User: How does a small protein hold a surface that offers a strand edge, with backbone groups to pair, beside a helix that mixes greasy and charged side chains? The target is an ATP-binding protein from Nitrospirota, possibly a single domain of it, and the binder has 91 residues.

Target: MKETLLEIPSHPKYLSVVRSVIKKLCEIFNVEDSITEDLKLAVDEACTNIIRHAYRDDFTRKISIRLRVSRRRFQAIIEDDGEQTPEQALRGRDLDDVRPGGLGMHFIKKTFDEVRYERHKDINRLTLSREL

Starting binder: DDDDDIVFVIRLSEEGGKDYAEIYLRTGKKILAIRINLDDPRSVEPLQEGVKFEIESDDNEILIHLFDEDDDEDEILIFDNDGIVLVIILD

Structure prediction before any mutation:
């Protein structure tokens, strides 16, 4: 299994790098273009949520993104040391996502077969997994 | 389970208003490491000796060709000027 680790500052301008890495990894494993675009958008949305809500637009923090891709599976493990949001509590509270931008946890959950959120001490970990 | 896996690390940072990338690629027992000032496409530097590479650049892309000295296989890294586009091609 190949693994790529991205460490980025928590600033939106670096998300284009994340999308480009995902695109290239998916090309290497011949992932369908429509699936590739969904994966790029979902991971981008997850990172945007961290920047806006866990870090409250503090652009001096870091996000760790580990990408594990094979012919059968895509997995992203996204970590931050920011604040936990109510949505990360996984209570099924899916009414009114008040975040601007129109992409919420709903799109992430539609894109991935598994969406798992864990918090250990001060580290938030979002695990996103999908069959390919 | 992961003996032949490629481990690839990209670390982005900002120093003095400029964007930098450090890139590490492990292939078998070799580690290829470079540093790039993303505001200056001529700035690609090896972080270790013995890494052979060629750089091609134009207005919107930096293409880095990494060589395995005993092999015809090539790895290619591409950067996009609107952000960092990292491209790895394994043959």
């Amino acid at each position: 299994m190949k693994e790529t680790l991205l460490e980025i500052p928590s600033h939106p301008k670096y998300l284009s790098v994340v999308r480009s890495v995902i695109k290239k990894l998916c090309e290497i494993f011949n992932v369908e273009d429509s699936i590739t675009e969904d994966l790029k958008l979902a991971v981008d949305e997850a990172c945007t949520n961290i920047i806006r809500h866990a870090y409250r637009d503090d652009f001096t923090r870091k996000i760790s993104i580990r990408l594990r891709v094979s012919r059968r599976r895509f997995q992203a493990i996204i970590e931050d040391d920011g604040e936990q949001t109510p949505e990360q509590a996984l209570r099924g509270r899916d009414l009114d996502d008040v975040r601007p931008g129109g992409l919420g946890m709903h799109f992430i959950k539609k894109t991935f077969d598994e969406v798992r959120y864990e918090r250990h001490k001060d580290i938030n970990r979002l695990t996103l997994s999908r069959e390919l | 389970d992961d003996d032949d896996d490629i481990v690839f690390v990209i670390r982005l940072s900002e120093e003095g208003g400029k964007d930098y990338a450090e890139i590490y690629l492990r292939t078998g027992k070799k580690i290829l490491a470079i540093r790039i000032n993303l505001d200056d496409p001529r700035s690609v530097e090896p972080l270790q000796e013995g890494v052979k590479f060629e750089i091609e650049s134009d207005d919107n892309e930096i293409l880095i060709h990494l060589f395995d000295e005993d092999d015809d296989e090539d790895e290619i890294l591409i950067f996009d000027n609107d952000g960092i586009v990292l491209v790895i091609i394994l043959d």

Reply: It has to replace the hydrogen bonds it takes from water and match the side chains it covers. Every structure here, and every verdict on binding, is computed rather than measured.

At the start, binder F8, I10 and L12 pair their backbone with target E3, L5 and E7. Binder R11 forms a salt bridge with target E7, while binder I84, L86 and V87 meet the helix at target V17, V21 and K24. Each trial is compared with the incumbent, the best design so far.

User: Do the replacements D3Y and L86F leave binding unchanged?

Reply: No, predicted binding goes up, and both enter the incumbent. Binder Y3 only grazes target M1, and F86 gives up the leucine's contact with target V21. Binder D80 gains a backbone hydrogen bond to target S20, but the contacts do not reveal which replacement helps.

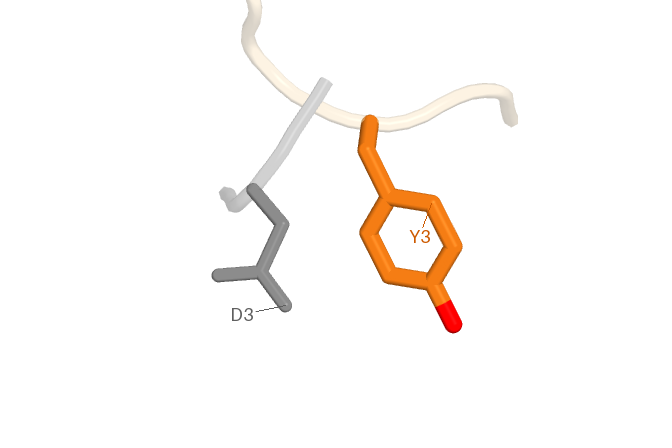
D3Y, with the old binder laid onto the new pose, old side chain gray and new orange; target residues, blue in close-ups, are too distant to appear. Here and below, any dashes link polar atoms that lie close in one sampled model; the description keeps to bonds found in a majority of the models.

User: Do D4L, R11Q and I78M weaken or strengthen the grip?

Reply: They weaken it in the model. Binder L4 settles against target M1, and M78 keeps the contact with target K24. Neutral Q11 hydrogen-bonds to target E7 but cannot keep arginine's salt bridge, a plausible cost.

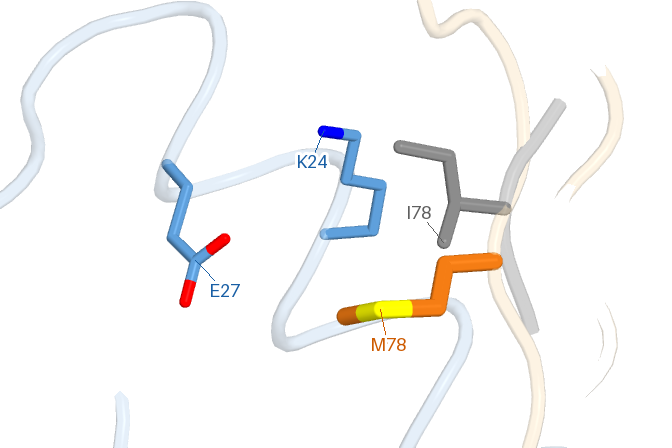
I78M with target K24 and E27.

User: What is the expected affinity change for D2N, E14I and D80T?

Reply: A predicted decrease. Binder N2 lets go of target M1, and T80 loses the backbone hydrogen bond to target S20. Position 14 only brushes target Y14 either way, so the added hydrophobic side chain finds little to cover.

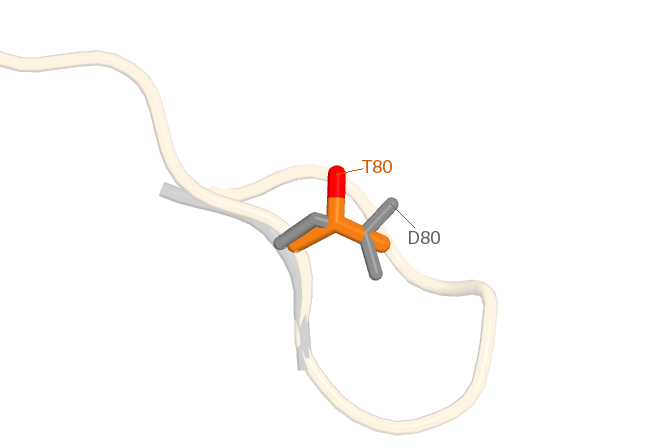
D80T, with the old binder laid onto the new pose and no target residue near enough to draw.

User: Will the target be bound less tightly after D1I, Y3H and R11W?

Reply: Yes, less tightly, the prediction says. Binder positions 1 and 3 lose their faint contacts. W11 still lies against target E7, but without a salt bridge, suggesting that bulk is no substitute for charge.

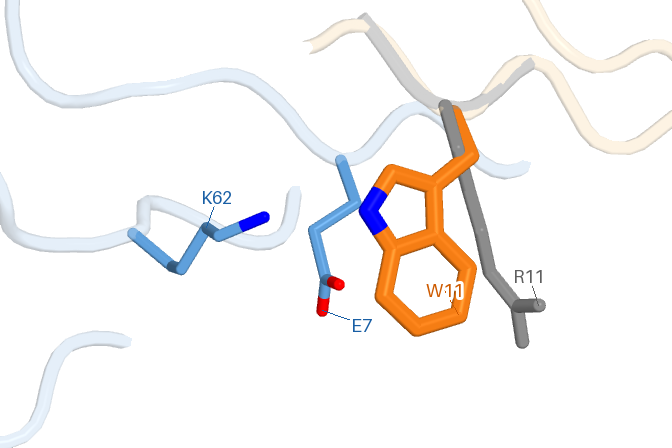
R11W with target E7 and K62.

User: With D4Q, I76Q and I78Q, is binding tightened or loosened?

Reply: Loosened, by the look of the model. Binder position 76 loses its backbone hydrogen bond to target K2, position 78 leaves target K24, and Q4 makes no lasting contact. The binder moves, perhaps because polar glutamines support this strand less well than isoleucines.

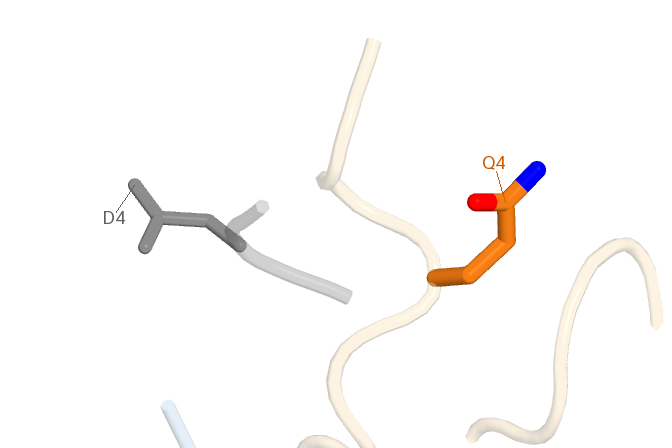
D4Q, with the old binder laid onto the new pose and no target residue near enough to draw.

User: Is binding the same after D1N, L12V and I76E?

Reply: No, computed binding goes down. Binder V12 keeps the backbone pairing with target E7 and picks up target P9, but no longer reaches target V17. Binder N1 and E76 make no stable contact, and the repositioned binder loses helix contacts at I78, F79 and D80.

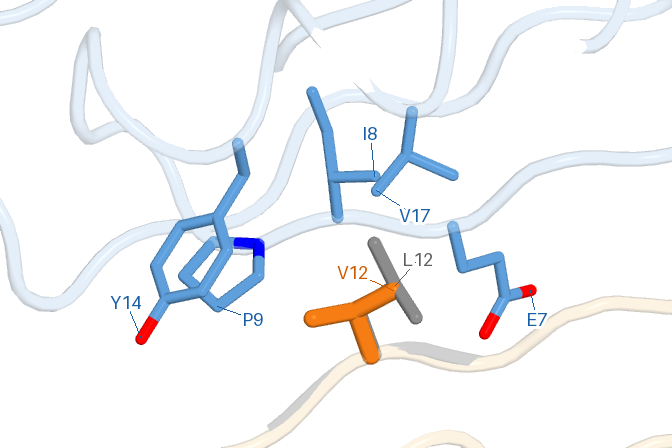
L12V with target E7, I8, P9, Y14 and V17.

User: Is the grip weaker or stronger with D5Q and N81P?

Reply: Weaker, as predicted. Binder Q5 gains a backbone hydrogen bond with target E3, but P81 only skims target V17, where asparagine rested. Binder D80 also loses its bond to target S20, possibly because proline constrains the neighbouring backbone.

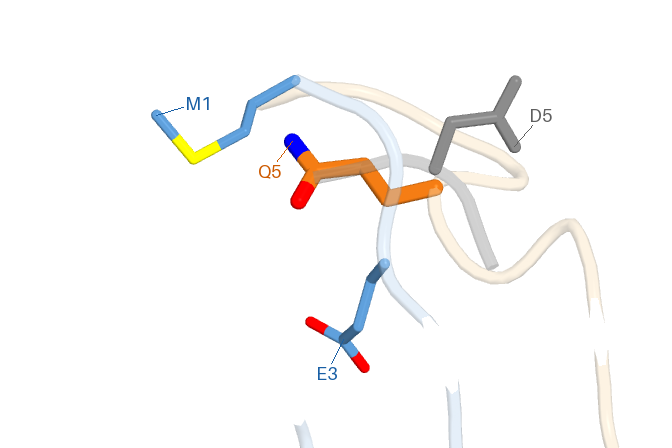
D5Q with target M1 and E3.

User: What affinity change is expected from V7D, F8V and E54T?

Reply: An expected increase, and all three join the incumbent. Binder D7 keeps its backbone pairing with target E3 and adds a hydrogen bond to that residue's backbone. Binder V8, whose branched side chain suits a strand, pairs with target E3 as well as L5. Binder Y3 and I6 now lean on target L5, while position 54 stays off the interface. Better strand pairing is a plausible cause, though no replacement is isolated.

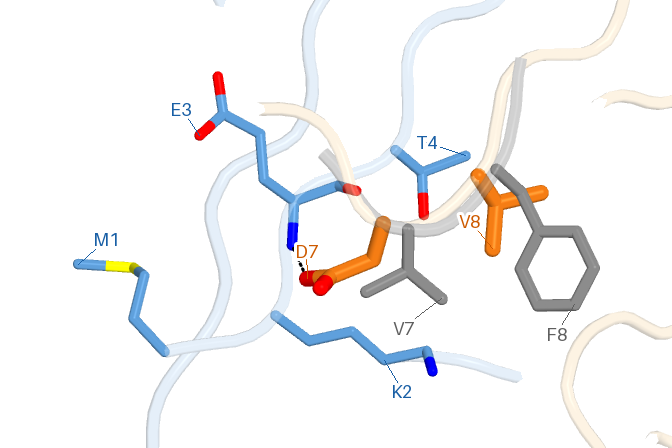
F8V and V7D with target M1, K2, E3 and T4.

User: Is the target held less tightly after Y3R, L12A and E14K?

Reply: Yes, far less tightly by prediction, and no reliable arrangement emerges from which to read new contacts. Previously, binder Y3 rested on target L5, E14 lay at the fringe, and L12 nestled among target I8, Y14 and V17. Alanine is probably too small to fill that space, though both other replacements also add positive charge.

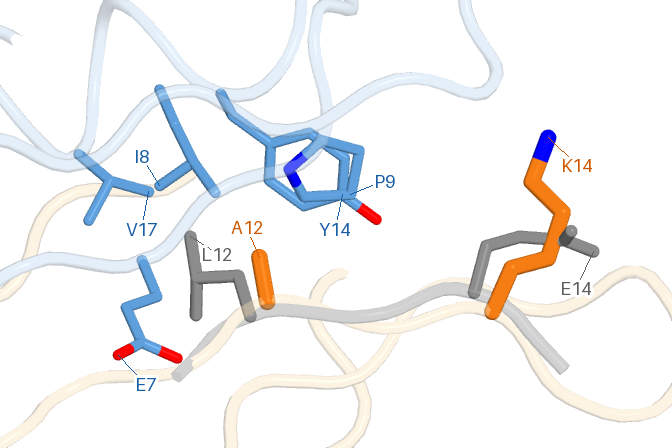
L12A and E14K with target E7, I8, P9, Y14 and V17.

User: Do D5G, I10V and F79Y tighten or loosen binding?

Reply: They appear to loosen it in the model. Binder G5 remains marginal, and V10 keeps isoleucine's backbone pairing and contact with target L6. Binder Y79 leaves target V17 and the binder shifts, so the added hydroxyl may be unwelcome there.

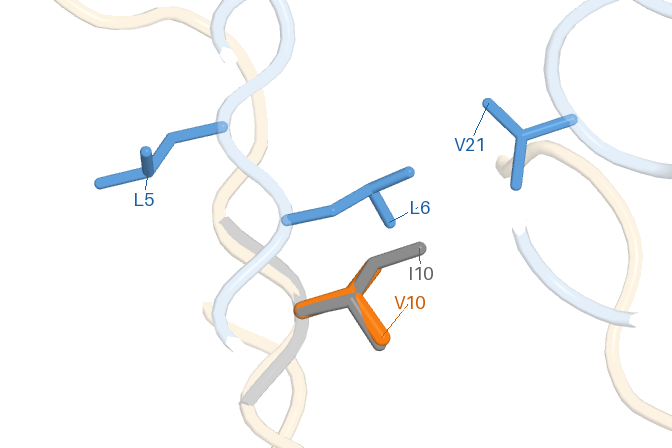
I10V with target L5, L6 and V21.

User: Do L12I and I89E leave binding unchanged?

Reply: No, predicted binding falls. Binder I12, like valine earlier, gains target P9 but loses V17, and the binder moves. Position 89 has no lasting target contact either way. Isoleucine matches leucine in size, so the position of the branch may matter.

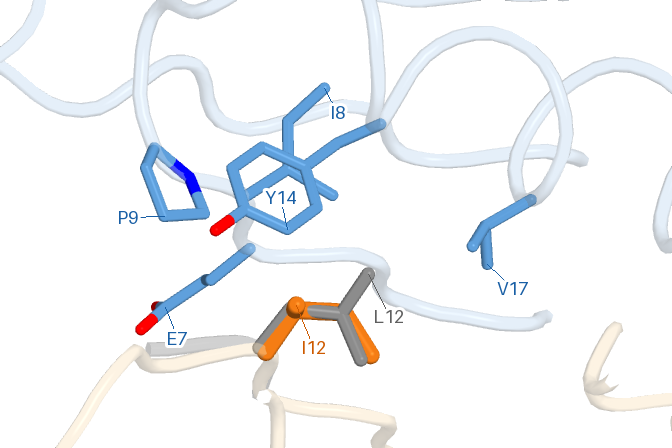
L12I with target E7, I8, P9, Y14 and V17.

User: Do R11S, E14A and F79A strengthen or weaken the hold?

Reply: They weaken the modelled hold. Binder S11 loses the salt bridge to target E7, and escaping arginine's closeness to positively charged target K62 seems not to compensate. Binder A79 makes only glancing contact with target V17, which phenylalanine covered, and A14 stays peripheral.

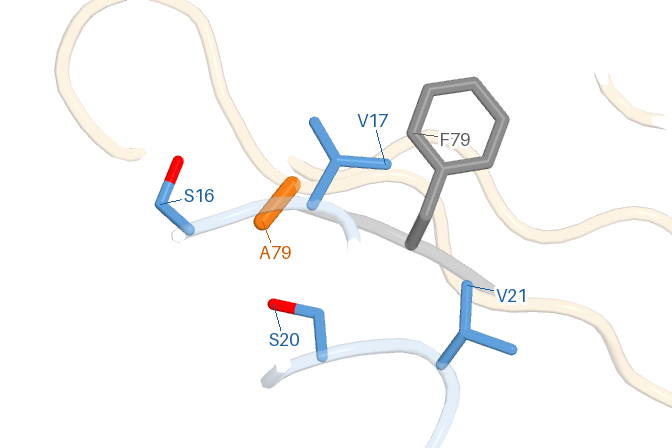
F79A with target S16, V17, S20 and V21.

User: What is the expected affinity change for I6K and E75D?

Reply: None to speak of in the prediction, so the incumbent stays. Binder K6 forms a salt bridge with target E3, and binder D75 with target K2. But K6 loses isoleucine's contact with target T4 and puts a positive charge near target R66, so gains and costs may cancel.

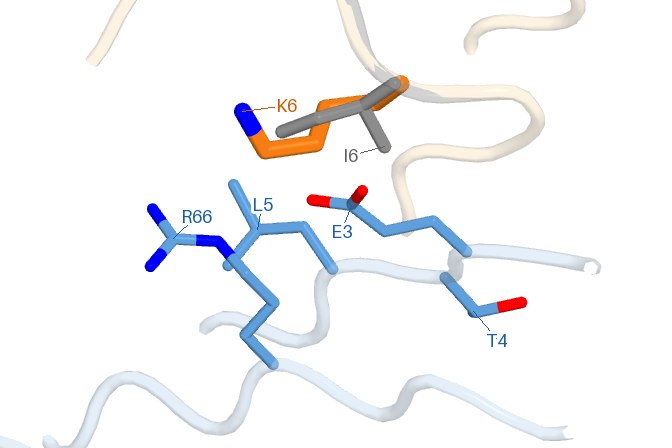
I6K with target E3, T4, L5 and R66.

User: Will the target be bound less tightly after L12R and S13L?

Reply: Yes, much less tightly, the model indicates, and it finds no dependable placement. Binder S13 hardly met the target, whereas L12 sat among target I8, Y14 and V17. Burying arginine's charge there is the likelier problem.

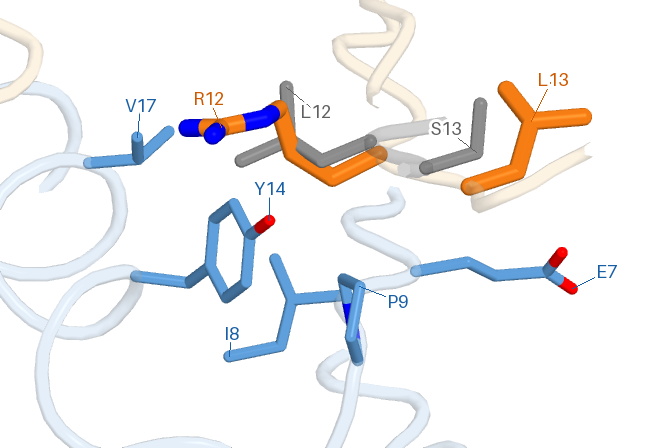
L12R and S13L with target E7, I8, P9, Y14 and V17.

User: With I6V, L12I and I76E, is binding tightened or loosened?

Reply: Loosened, going by the prediction. Binder V6 retains only target E3 of isoleucine's partners, I12 again misses target V17, and E76 loses a faint contact with target K2. The binder shifts, and its I78 and F79 leave the helix.

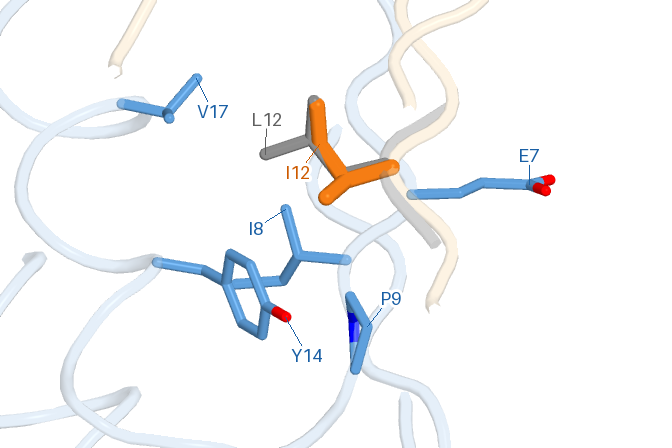
L12I with target E7, I8, P9, Y14 and V17.

User: Does binding stay the same with I6V, I23V and F79V?

Reply: No, computed binding goes up, and all three enter the incumbent. Binder V79 forms backbone hydrogen bonds with target S16, V17 and S20, where phenylalanine simply lay against V17. Binder D74 gains a salt bridge to target K2, V6 again touches just target E3, and position 23 stays away from the target.

Valine may let the strand approach the helix while keeping a hydrophobic bulk that alanine lacks. That is an inference, since F79V never appears alone.

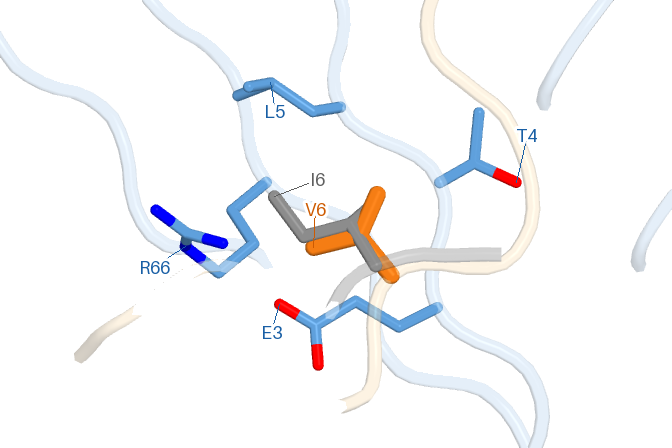
I6V with target E3, T4, L5 and R66.

User: Do Y3G, I10S and R11H weaken or strengthen the grip?

Reply: They greatly weaken the predicted grip. Binder G3 leaves target L5, S10 keeps its backbone pairing but uncovers target L6, and H11 trades the salt bridge with target E7 for a hydrogen bond. The binder moves, suggesting that backbone pairing needs side-chain support.

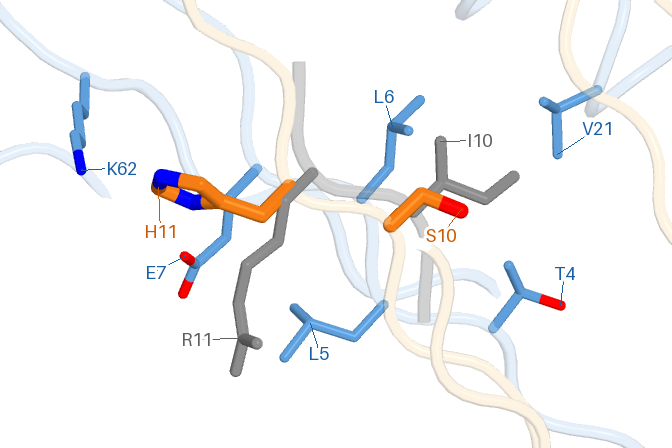
I10S and R11H with target T4, L5, L6, E7, V21 and K62.

User: What affinity change is expected for D7E and N81K?

Reply: A large predicted decrease. The longer glutamate at binder position 7 loses aspartate's extra hydrogen bond to the backbone of target E3. Binder K81 loses asparagine's contacts with target K13 and S16, perhaps repelled by K13. The binder shifts, and its L77 leaves target S20.

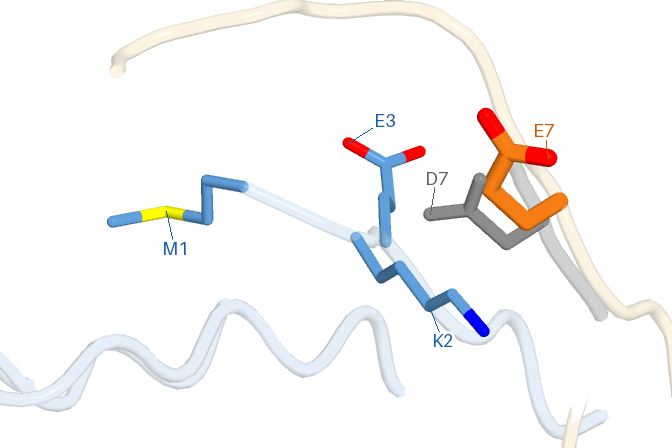
D7E with target M1, K2 and E3.

User: Which design is best overall?

Reply: The incumbent carrying D3Y, I6V, V7D, F8V, I23V, E54T, F79V and L86F, predicted to bind far better than the start.

Final binder: DDYDDVDVVIRLSEEGGKDYAEVYLRTGKKILAIRINLDDPRSVEPLQEGVKFTIESDDNEILIHLFDEDDDEDEILIVDNDGIVFVIILD

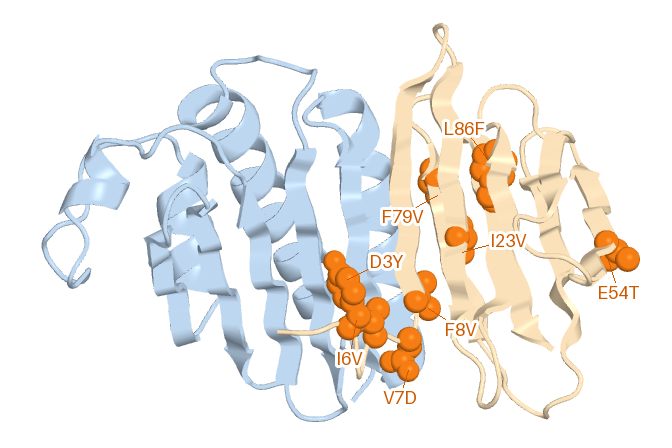
The whole final complex, target pale blue and binder pale orange, with side chains that differ from the start as orange spheres.

User: What does this target want from a binder?

Reply: The predictions favor a strand paired with target E3, L5 and E7, though mixed replacements leave individual credit uncertain. On the binder, that means a short aspartate at 7, valine at 8, isoleucine at 10 to cover target L6, and arginine at 11 for target E7. Leucine at 12 reaches target I8, Y14 and V17, while Y3 covers target L5.

They also favor a second strand along the helix, with binder L77, I78, V79, D80 and N81 meeting the face from target K13 to K24, often through backbone hydrogen bonds. Acidic binder D19, D74 and E75 answer target K13, K2 and K24.

On the binder, the predictions argue against losing the charge at 11, shrinking, rebranching or charging leucine 12, lengthening aspartate 7, making 10, 76 or 78 polar, and placing tyrosine or alanine at 79, or proline or lysine at 81.